# Reading a minibinder interface through its substitutions

The target was a metallo-beta-lactamase domain-containing protein from Acidobacteriota: MHAADGAARHGVEHVIEGEAEQRSGDDLTLIPTPGHTRGHMVLLYRDKFLFTGDHLAWSPSKQKLIAFRDVNWYSWPEQTRSMIKLLRHRFEWVLPGHGRIHSDSAEAMHAHLARCVESMKKTP

The starting design was a 65-residue minibinder: MILDILVDMLEDTVKHQVPSEYADEMLDLLVKVKETGNEDYLDKALEILEKYEESEEEIEEEEEQ

Predicted complex (target, then binder):
């Protein structure tokens, strides 16, 4: 198992070179997700509730996680890389700034995220 | 504070997507998170959100009327 997993358990600050994720105690992780905007970030609470802003949302009609290509104001390739970064994290809930809240088991949400990543890679 | 940012994001979601019968109590709790910094109030608000989602989730599979 790995370093990202161990970091989440200790709550110790982990400034990763170039893309610092920040933990506030054991409960809150700030994850930089440039893409929709240059300074976009998501917040993860208790490795369970992912507050995604405009980075990621659930589509009830498509029954999958999506990213909003048509309203990306900055960089789709960076948003794709930011989405890949989220695969290291565990969550059960997506709470977007726009779009529907959604929850599922952490395993199902990870699978939804992986499919979203693959879809984003195919969309130049 | 990072917690304040989270609360602002959740307030926006609740105001726009959660029915008032759940939202009113959630918003009151979120005010207390901002006033006190106490995550217990955030946990209680999220518990209400979980109850709301449970009441809606069975409908998703039967959809289409």
């Amino acid at each position: 198992m790995h370093a990202a997993d161990g970091a989440a358990r200790h709550g110790v600050e982990h400034v990763i070179e170039g893309e610092a994720e920040q933990r506030s105690g054991d409960d809150l992780t700030l994850i930089p997700t440039p893409g929709h905007t240059r300074g976009h970030m998501v917040l993860l609470y208790r490795d369970k509730f992912l507050f995604t802003g405009d980075h990621l949302a659930w589509s009830p009609s498509k029954q999958k996680l999506i990213a909003f290509r048509d309203v990306n104001w900055y960089s789709w390739p960076e948003q794709t890389r930011s989405m890949i970064k989220l695969l290291r994290h565990r969550f059960e809930w997506v709470l977007p700034g726009h779009g529907r809240i959604h929850s599922d088991s952490a395993e199902a949400m990870h699978a939804h995220l992986a499919r979203c990543v693959e879809s984003m890679k195919k969309t130049p | 504070m990072i917690l304040d940012i989270l609360v602002d994001m959740l307030e926006d979601t609740v105001k726009h997507q959660v029915p008032s019968e759940y939202a009113d109590e959630m918003l009151d709790l979120l005010v207390k998170v901002k006033e006190t910094g106490n995550e217990d109030y955030l946990d209680k608000a999220l518990e209400i959100l979980e109850k709301y989602e449970e009441s809606e989730e069975e409908i998703e599979e039967e959809e289409e009327q």

The site included a hydrophobic strand surface formed by the target's Leu28, Leu30, Leu43, Tyr45, Phe49, Phe51, Trp93 and Leu95. Nearby lay its charged Asp27, Arg46 and Lys48, and a loop running from Pro96 to Ser103. The binder approached with its first and third helices.

All structures and binding effects described here were computed, and none was measured. Each candidate carried substitutions in the binder and was compared with the parent, the best design up to that point.

## 1. Positions 10 and 50

Changing leucine 10 to valine and glutamate 50 to alanine lowered predicted affinity. Val10 still met the target's Phe51, but Ala50 lost the salt bridge to target Lys48 and the contact with Phe49, keeping only Trp93. The missing charge pair was a plausible cost, and the starting design remained the parent.

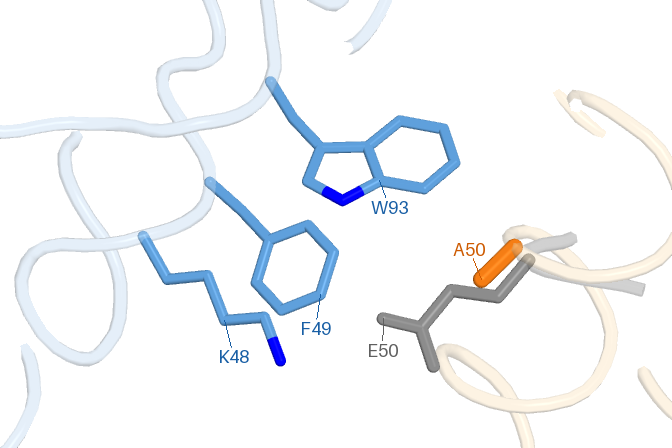
Glutamate 50 to alanine near target Lys48, Phe49 and Trp93, with the old side chain gray, the new one orange and target residues blue. Only one of the repeated predictions is pictured each time, with dashes for its possible hydrogen bonds; the text goes by what most predictions agree on, which may be fewer bonds.

## 2. Positions 10 and 60

With leucine 10 to phenylalanine and glutamate 60 to arginine, predicted affinity rose. The ring at position 10 reached the target's Leu95 as well as Phe51, while neither residue at 60 made steady contact. Broader hydrophobic coverage may have helped, although the substitutions were not separated. This candidate became the parent.

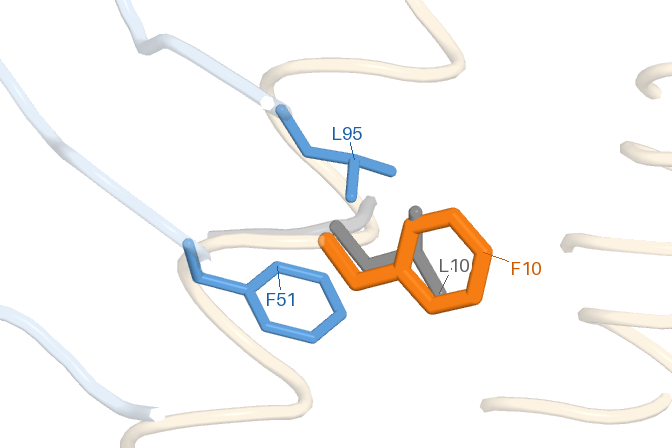
Leucine 10 to phenylalanine beside target Phe51 and Leu95.

## 3. Positions 17 and 53

Glutamine 17 to asparagine with glutamate 53 to tyrosine was computed to be favorable. The shorter amide kept its hydrogen bonds to the backbone of target Gly99 and Ile101, and Asn17 also bonded to Arg100. Tyr53 extended beyond the target's Trp93 to Ile101, His102 and Ser103, hydrogen-bonding to His102 and the Ser103 backbone.

The binder's Thr13 and His16 gained bonds to the target backbone too, although Phe10 lost touch with target Leu95. A better polar fit to the loop probably explained the gain, and both substitutions were carried forward.

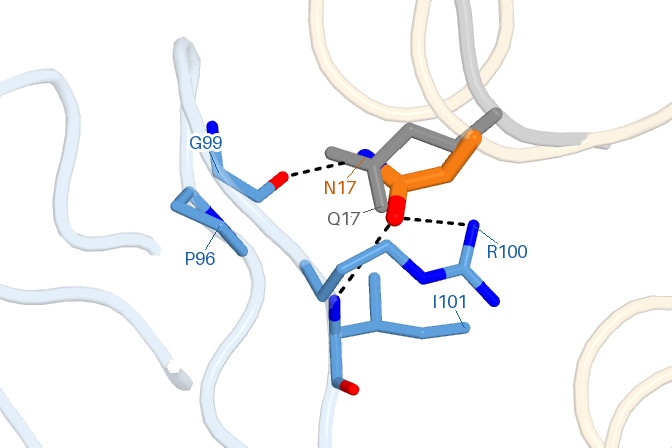
Glutamine 17 to asparagine beside target Pro96, Gly99, Arg100 and Ile101.

## 4. Positions 13 and 16

Predicted affinity fell with threonine 13 to tyrosine and histidine 16 to leucine. Tyr13 traded bonds to the backbone of target Leu95 and Pro96 for one to Gly99. Leu16, lacking a polar side chain, lost the bond to target Gly97 and only grazed His98. The rearranged network apparently suited the loop less well, so the parent stayed.

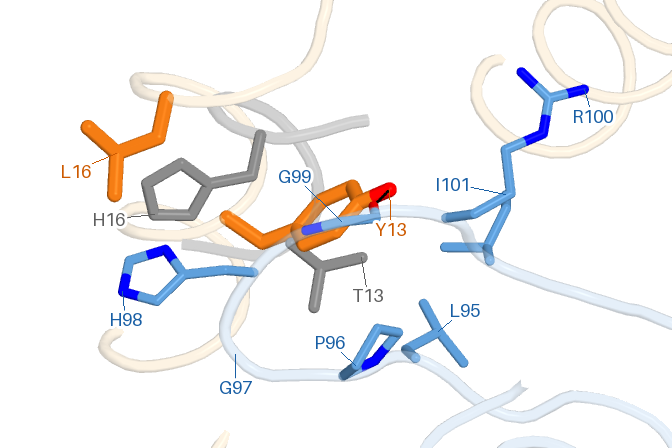
Threonine 13 to tyrosine and histidine 16 to leucine along target Leu95 through Ile101.

## 5. Positions 43 and 53

Aspartate 43 to glutamate and tyrosine 53 to tryptophan left predicted affinity about level. Glu43 preserved the salt bridge to target Arg46 but not the hydrogen bond to Tyr45. Trp53 covered the same target residues as tyrosine without its hydrogen bonds, suggesting that charge and aromatic coverage mattered more here. Neither was adopted.

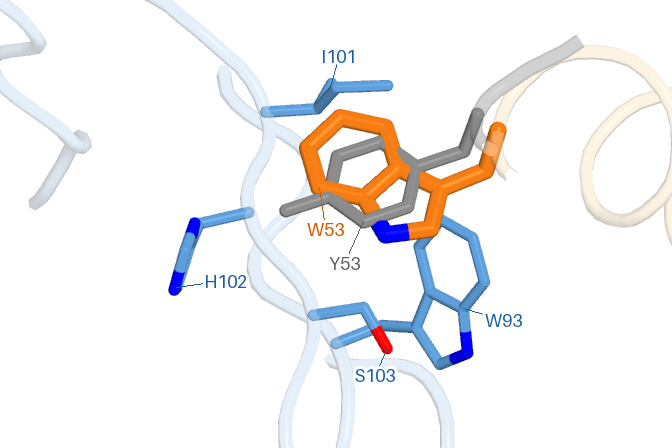
Tyrosine 53 to tryptophan against target Trp93, Ile101, His102 and Ser103.

## 6. Positions 10 and 39

Phenylalanine 10 to lysine with glutamate 39 to asparagine was computed to be strongly unfavorable. Lys10 left the target's Phe51, neutral Asn39 lost the salt bridge to target Arg46, and the binder shifted position. Both a hydrophobic and an electrostatic anchor had probably been removed. The parent was retained.

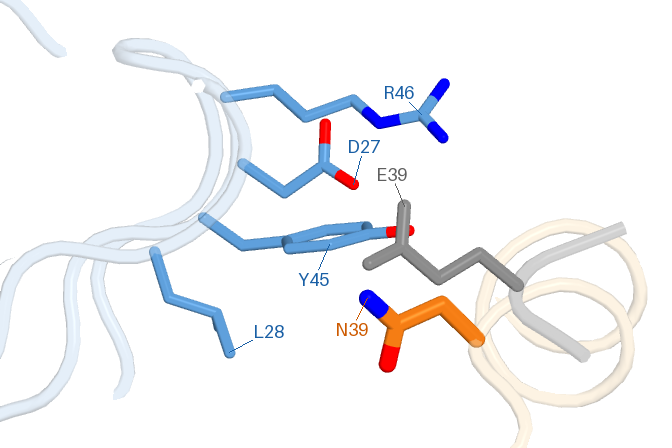
Glutamate 39 to asparagine near target Asp27, Leu28, Tyr45 and Arg46.

## 7. Positions 10 and 17

Phenylalanine 10 to tyrosine and asparagine 17 to tyrosine reduced predicted affinity. Tyr10 rested against the target's Phe51 and Leu95, but Tyr17 merely brushed the loop and lost asparagine's hydrogen bonds. The binder's Thr13 and His16 also lost backbone bonds, suggesting that a ring fitted poorly where the small amide had been. The candidate was dropped.

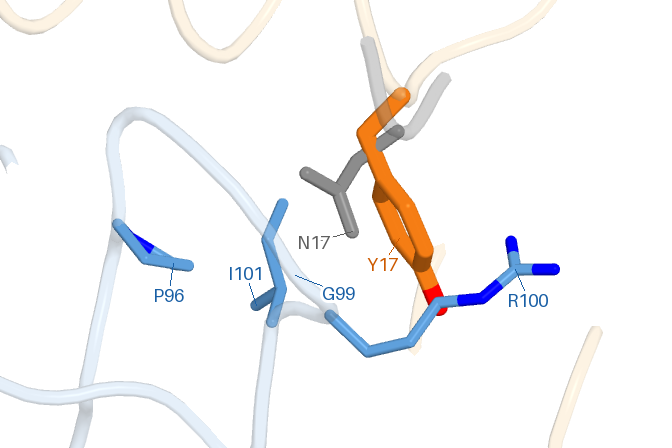
Asparagine 17 to tyrosine beside target Pro96, Gly99, Arg100 and Ile101.

## 8. Positions 6 and 43

After leucine 6 to tryptophan and aspartate 43 to valine, predicted affinity fell sharply. Trp6 met the same target residues as leucine, so its bulk reached nothing new. Val43 could form neither the salt bridge to target Arg46 nor the hydrogen bond to Tyr45. Crowding and lost polar contacts could both have contributed, and the parent stayed.

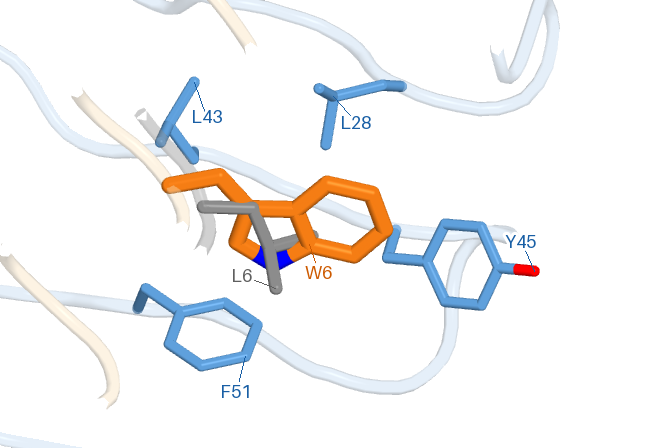
Leucine 6 to tryptophan among target Leu28, Leu43, Tyr45 and Phe51.

## 9. Positions 42 and 46

Leucine 42 to methionine with leucine 46 to phenylalanine was computed to be unfavorable. Met42 kept the contact with target Tyr45, and Phe46 added Phe51. However, binder Met9 lost target Leu43, and binder Asn17 lost its bond to Ile101. The larger ring may have unsettled the first helix. Both leucines were kept.

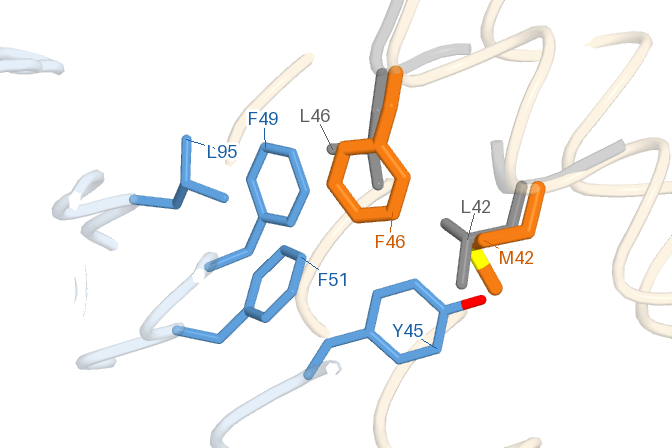
Leucine 46 to phenylalanine and leucine 42 to methionine near target Tyr45, Phe49, Phe51 and Leu95.

## 10. Positions 16 and 39

Histidine 16 to tyrosine and glutamate 39 to aspartate made little difference to predicted affinity. Tyr16 exchanged the bond to target Gly97 for contact with His98 and Gly99. Asp39 lost target Tyr45 but still paired with Arg46, despite the like charge of nearby Asp27. Keeping an acid may have sufficed, and the parent was unchanged.

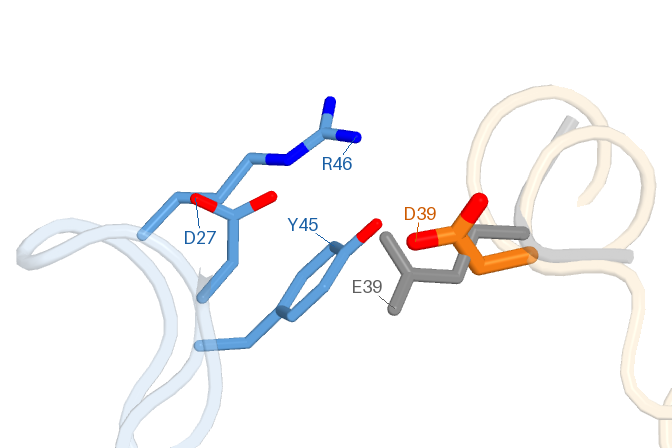
Glutamate 39 to aspartate near target Asp27, Tyr45 and Arg46.

## 11. Positions 6 and 13

A large fall in predicted affinity followed leucine 6 to tyrosine and threonine 13 to methionine. Tyr6 found no new partners, and binder Ile5 lost target Leu43. Met13 lay against the loop but, without a hydroxyl, lost the bonds to target Leu95 and Pro96. Both positions appeared ill suited to extra bulk, and the candidate was discarded.

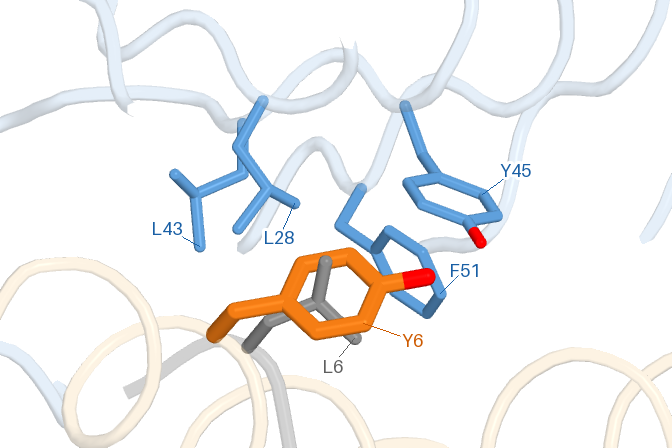
Leucine 6 to tyrosine among target Leu28, Leu43, Tyr45 and Phe51.

## 12. Positions 39 and 49

Glutamate 39 to glutamine with leucine 49 to phenylalanine lowered predicted affinity steeply. Gln39 replaced the repulsion from target Asp27 with a hydrogen bond but gave up the Arg46 salt bridge. Phe49 of the binder reached target Ile101, while binder Thr13 and Asn17 lost backbone bonds, perhaps through crowding. The parent was retained.

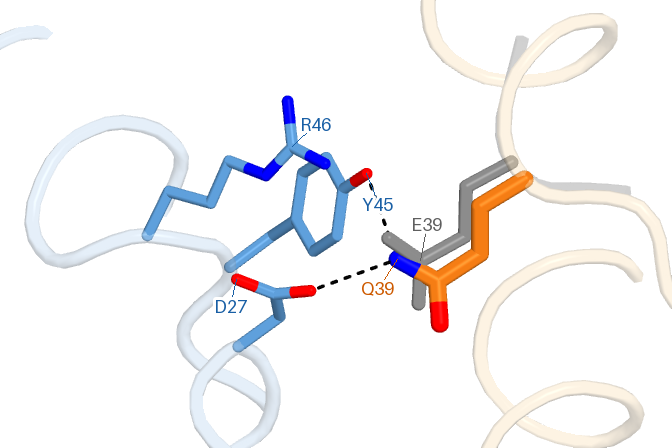
Glutamate 39 to glutamine near target Asp27, Tyr45 and Arg46.

## 13. Positions 6 and 9

The pairing of leucine 6 to isoleucine and methionine 9 to aspartate was computed to be highly unfavorable. Ile6 lost the target's Tyr45, and Asp9 made no steady contact where methionine had covered target Leu43 and Phe51. A carboxylate is costly to bury against nonpolar side chains, which likely contributed. Neither substitution was kept.

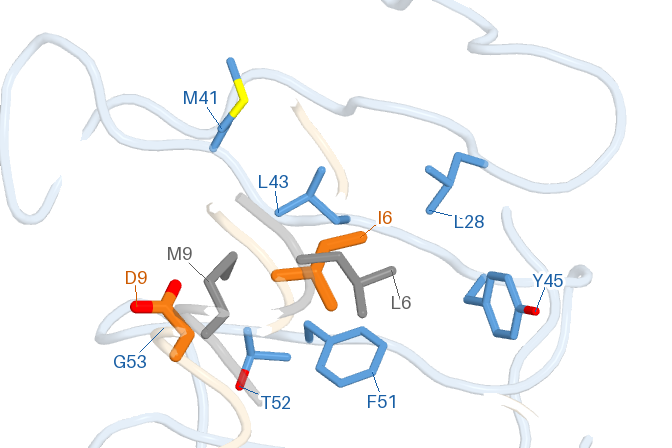
Leucine 6 to isoleucine and methionine 9 to aspartate near target Leu28, Met41, Leu43, Tyr45 and Phe51.

## 14. Positions 46 and 52

With leucine 46 to phenylalanine and tyrosine 52 to phenylalanine, predicted affinity fell. Phe46 again reached target Phe51 as binder Met9 and Asn17 lost contacts, and Phe52 no longer touched target Ile101. The recurring losses cast suspicion on the ring at 46 without isolating it. The parent stayed.

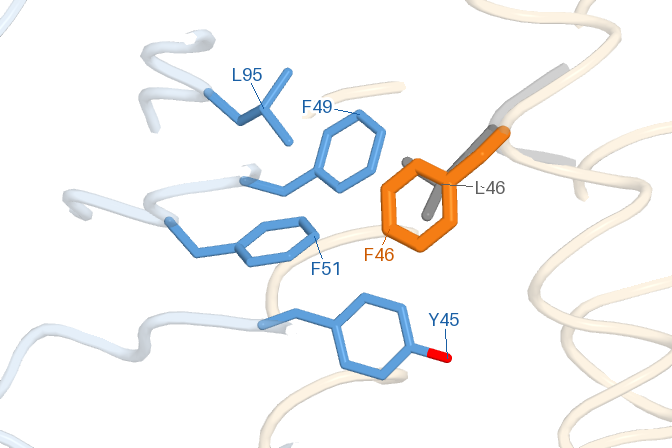
Leucine 46 to phenylalanine near target Tyr45, Phe49, Phe51 and Leu95.

## 15. Positions 10 and 12

Phenylalanine 10 to leucine and aspartate 12 to threonine were together computed to be roughly neutral. Leu10 maintained contact with target Phe51, and Thr12 settled against Gly97, which aspartate had only skimmed. In this setting, position 10 did not seem to require a ring. The parent was kept.

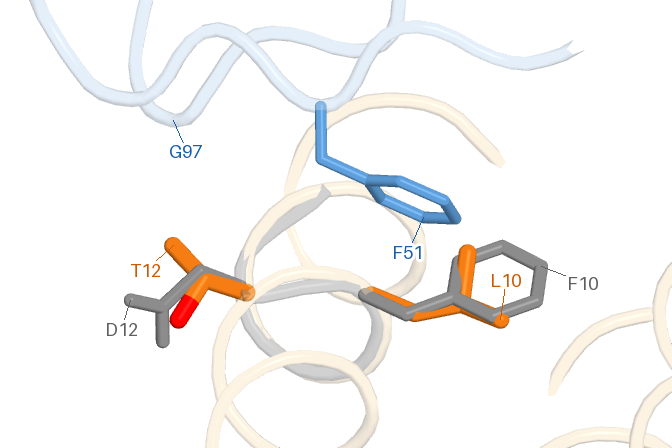
Phenylalanine 10 to leucine and aspartate 12 to threonine beside target Phe51 and Gly97.

## 16. Positions 39 and 46

Predicted affinity declined with glutamate 39 to alanine and leucine 46 to phenylalanine. Ala39 lost all steady contact, including the salt bridge to target Arg46. Phe46 once more gained target Phe51 while binder Met9 lost Leu43. Either change could have been responsible, and neither was adopted.

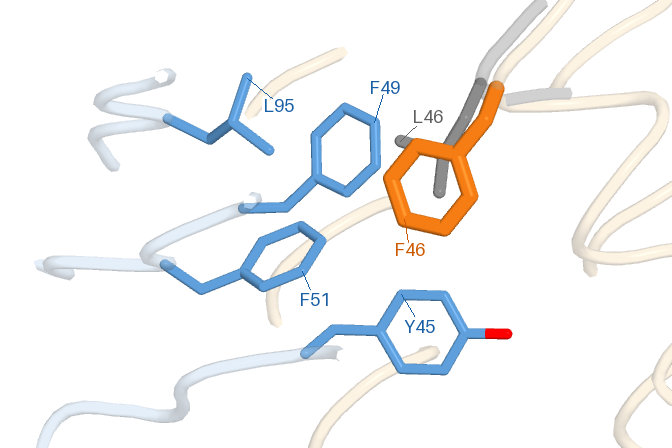
Leucine 46 to phenylalanine beside target Tyr45, Phe49, Phe51 and Leu95.

## 17. Positions 5 and 52

Isoleucine 5 to methionine with tyrosine 52 to tryptophan held predicted affinity about steady. Met5 moved from the target's Leu43 to Leu30 and Met41, while Trp52 only grazed target Ile101. One hydrophobic contact patch apparently stood in for another, and the parent remained.

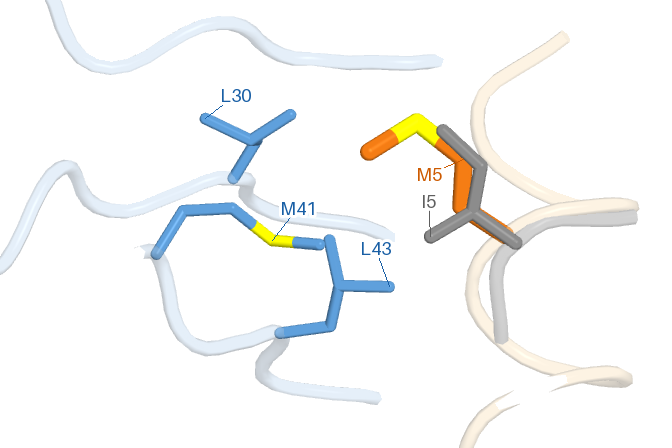
Isoleucine 5 to methionine near target Leu30, Met41 and Leu43.

## 18. Positions 2 and 46

Isoleucine 2 to threonine and leucine 46 to tyrosine caused a large drop in predicted affinity. The smaller, polar Thr2 lost target Leu43. Tyr46 hydrogen-bonded to target Lys48 but left Tyr45, and binder Met9 again lost Leu43. The new bond probably could not repay the thinner hydrophobic contact, so the parent stayed.

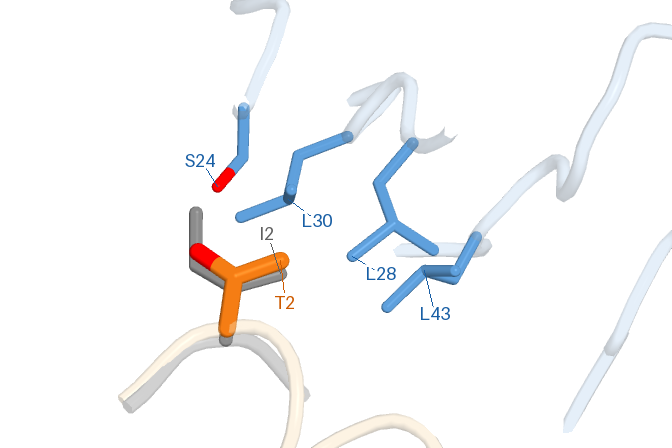
Isoleucine 2 to threonine near target Ser24, Leu28, Leu30 and Leu43.

## The final design and what the predictions favor

The best design was candidate 3, carrying Phe10, Asn17, Tyr53 and Arg60. Its predicted affinity was far above that of the starting design, and its interface was modelled with confidence.

Its sequence was: MILDILVDMFEDTVKHNVPSEYADEMLDLLVKVKETGNEDYLDKALEILEKYYESEEEIREEEEQ

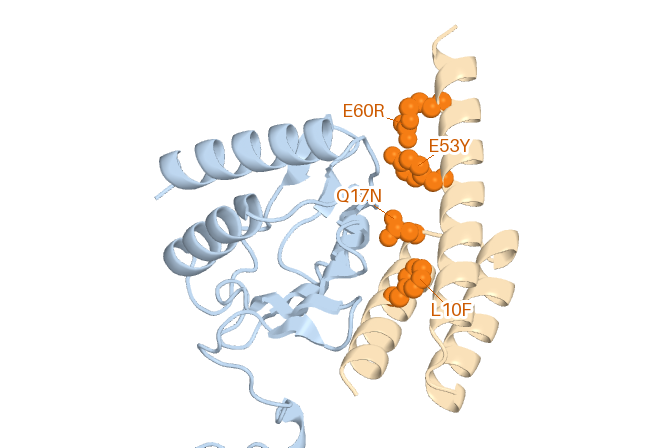
The final complex, with the target pale blue, the binder pale orange and side chains differing from the start as orange spheres.

Because substitutions came in pairs, preferences at single positions remained inferences. Against the target's strands, the predictions favored hydrophobic binder residues of moderate size: Ile2, Leu6, Met9, Leu42, Leu46 and Leu49, with isoleucine or methionine at 5 and phenylalanine or leucine at 10. Along the target's loop, they favored compact hydrogen-bonding Thr13 and Asn17, plus an aromatic ring at 53 over target Trp93 and Ile101. They also favored acids at binder positions 39 and 43 facing target Arg46, and at 50 facing target Lys48.

The changes to avoid, by these predictions, were rings at binder positions 6, 46 and 49, bulky residues at 13 and 17, polar or charged residues at 2 and 9, lysine at 10, and loss of any of those acids.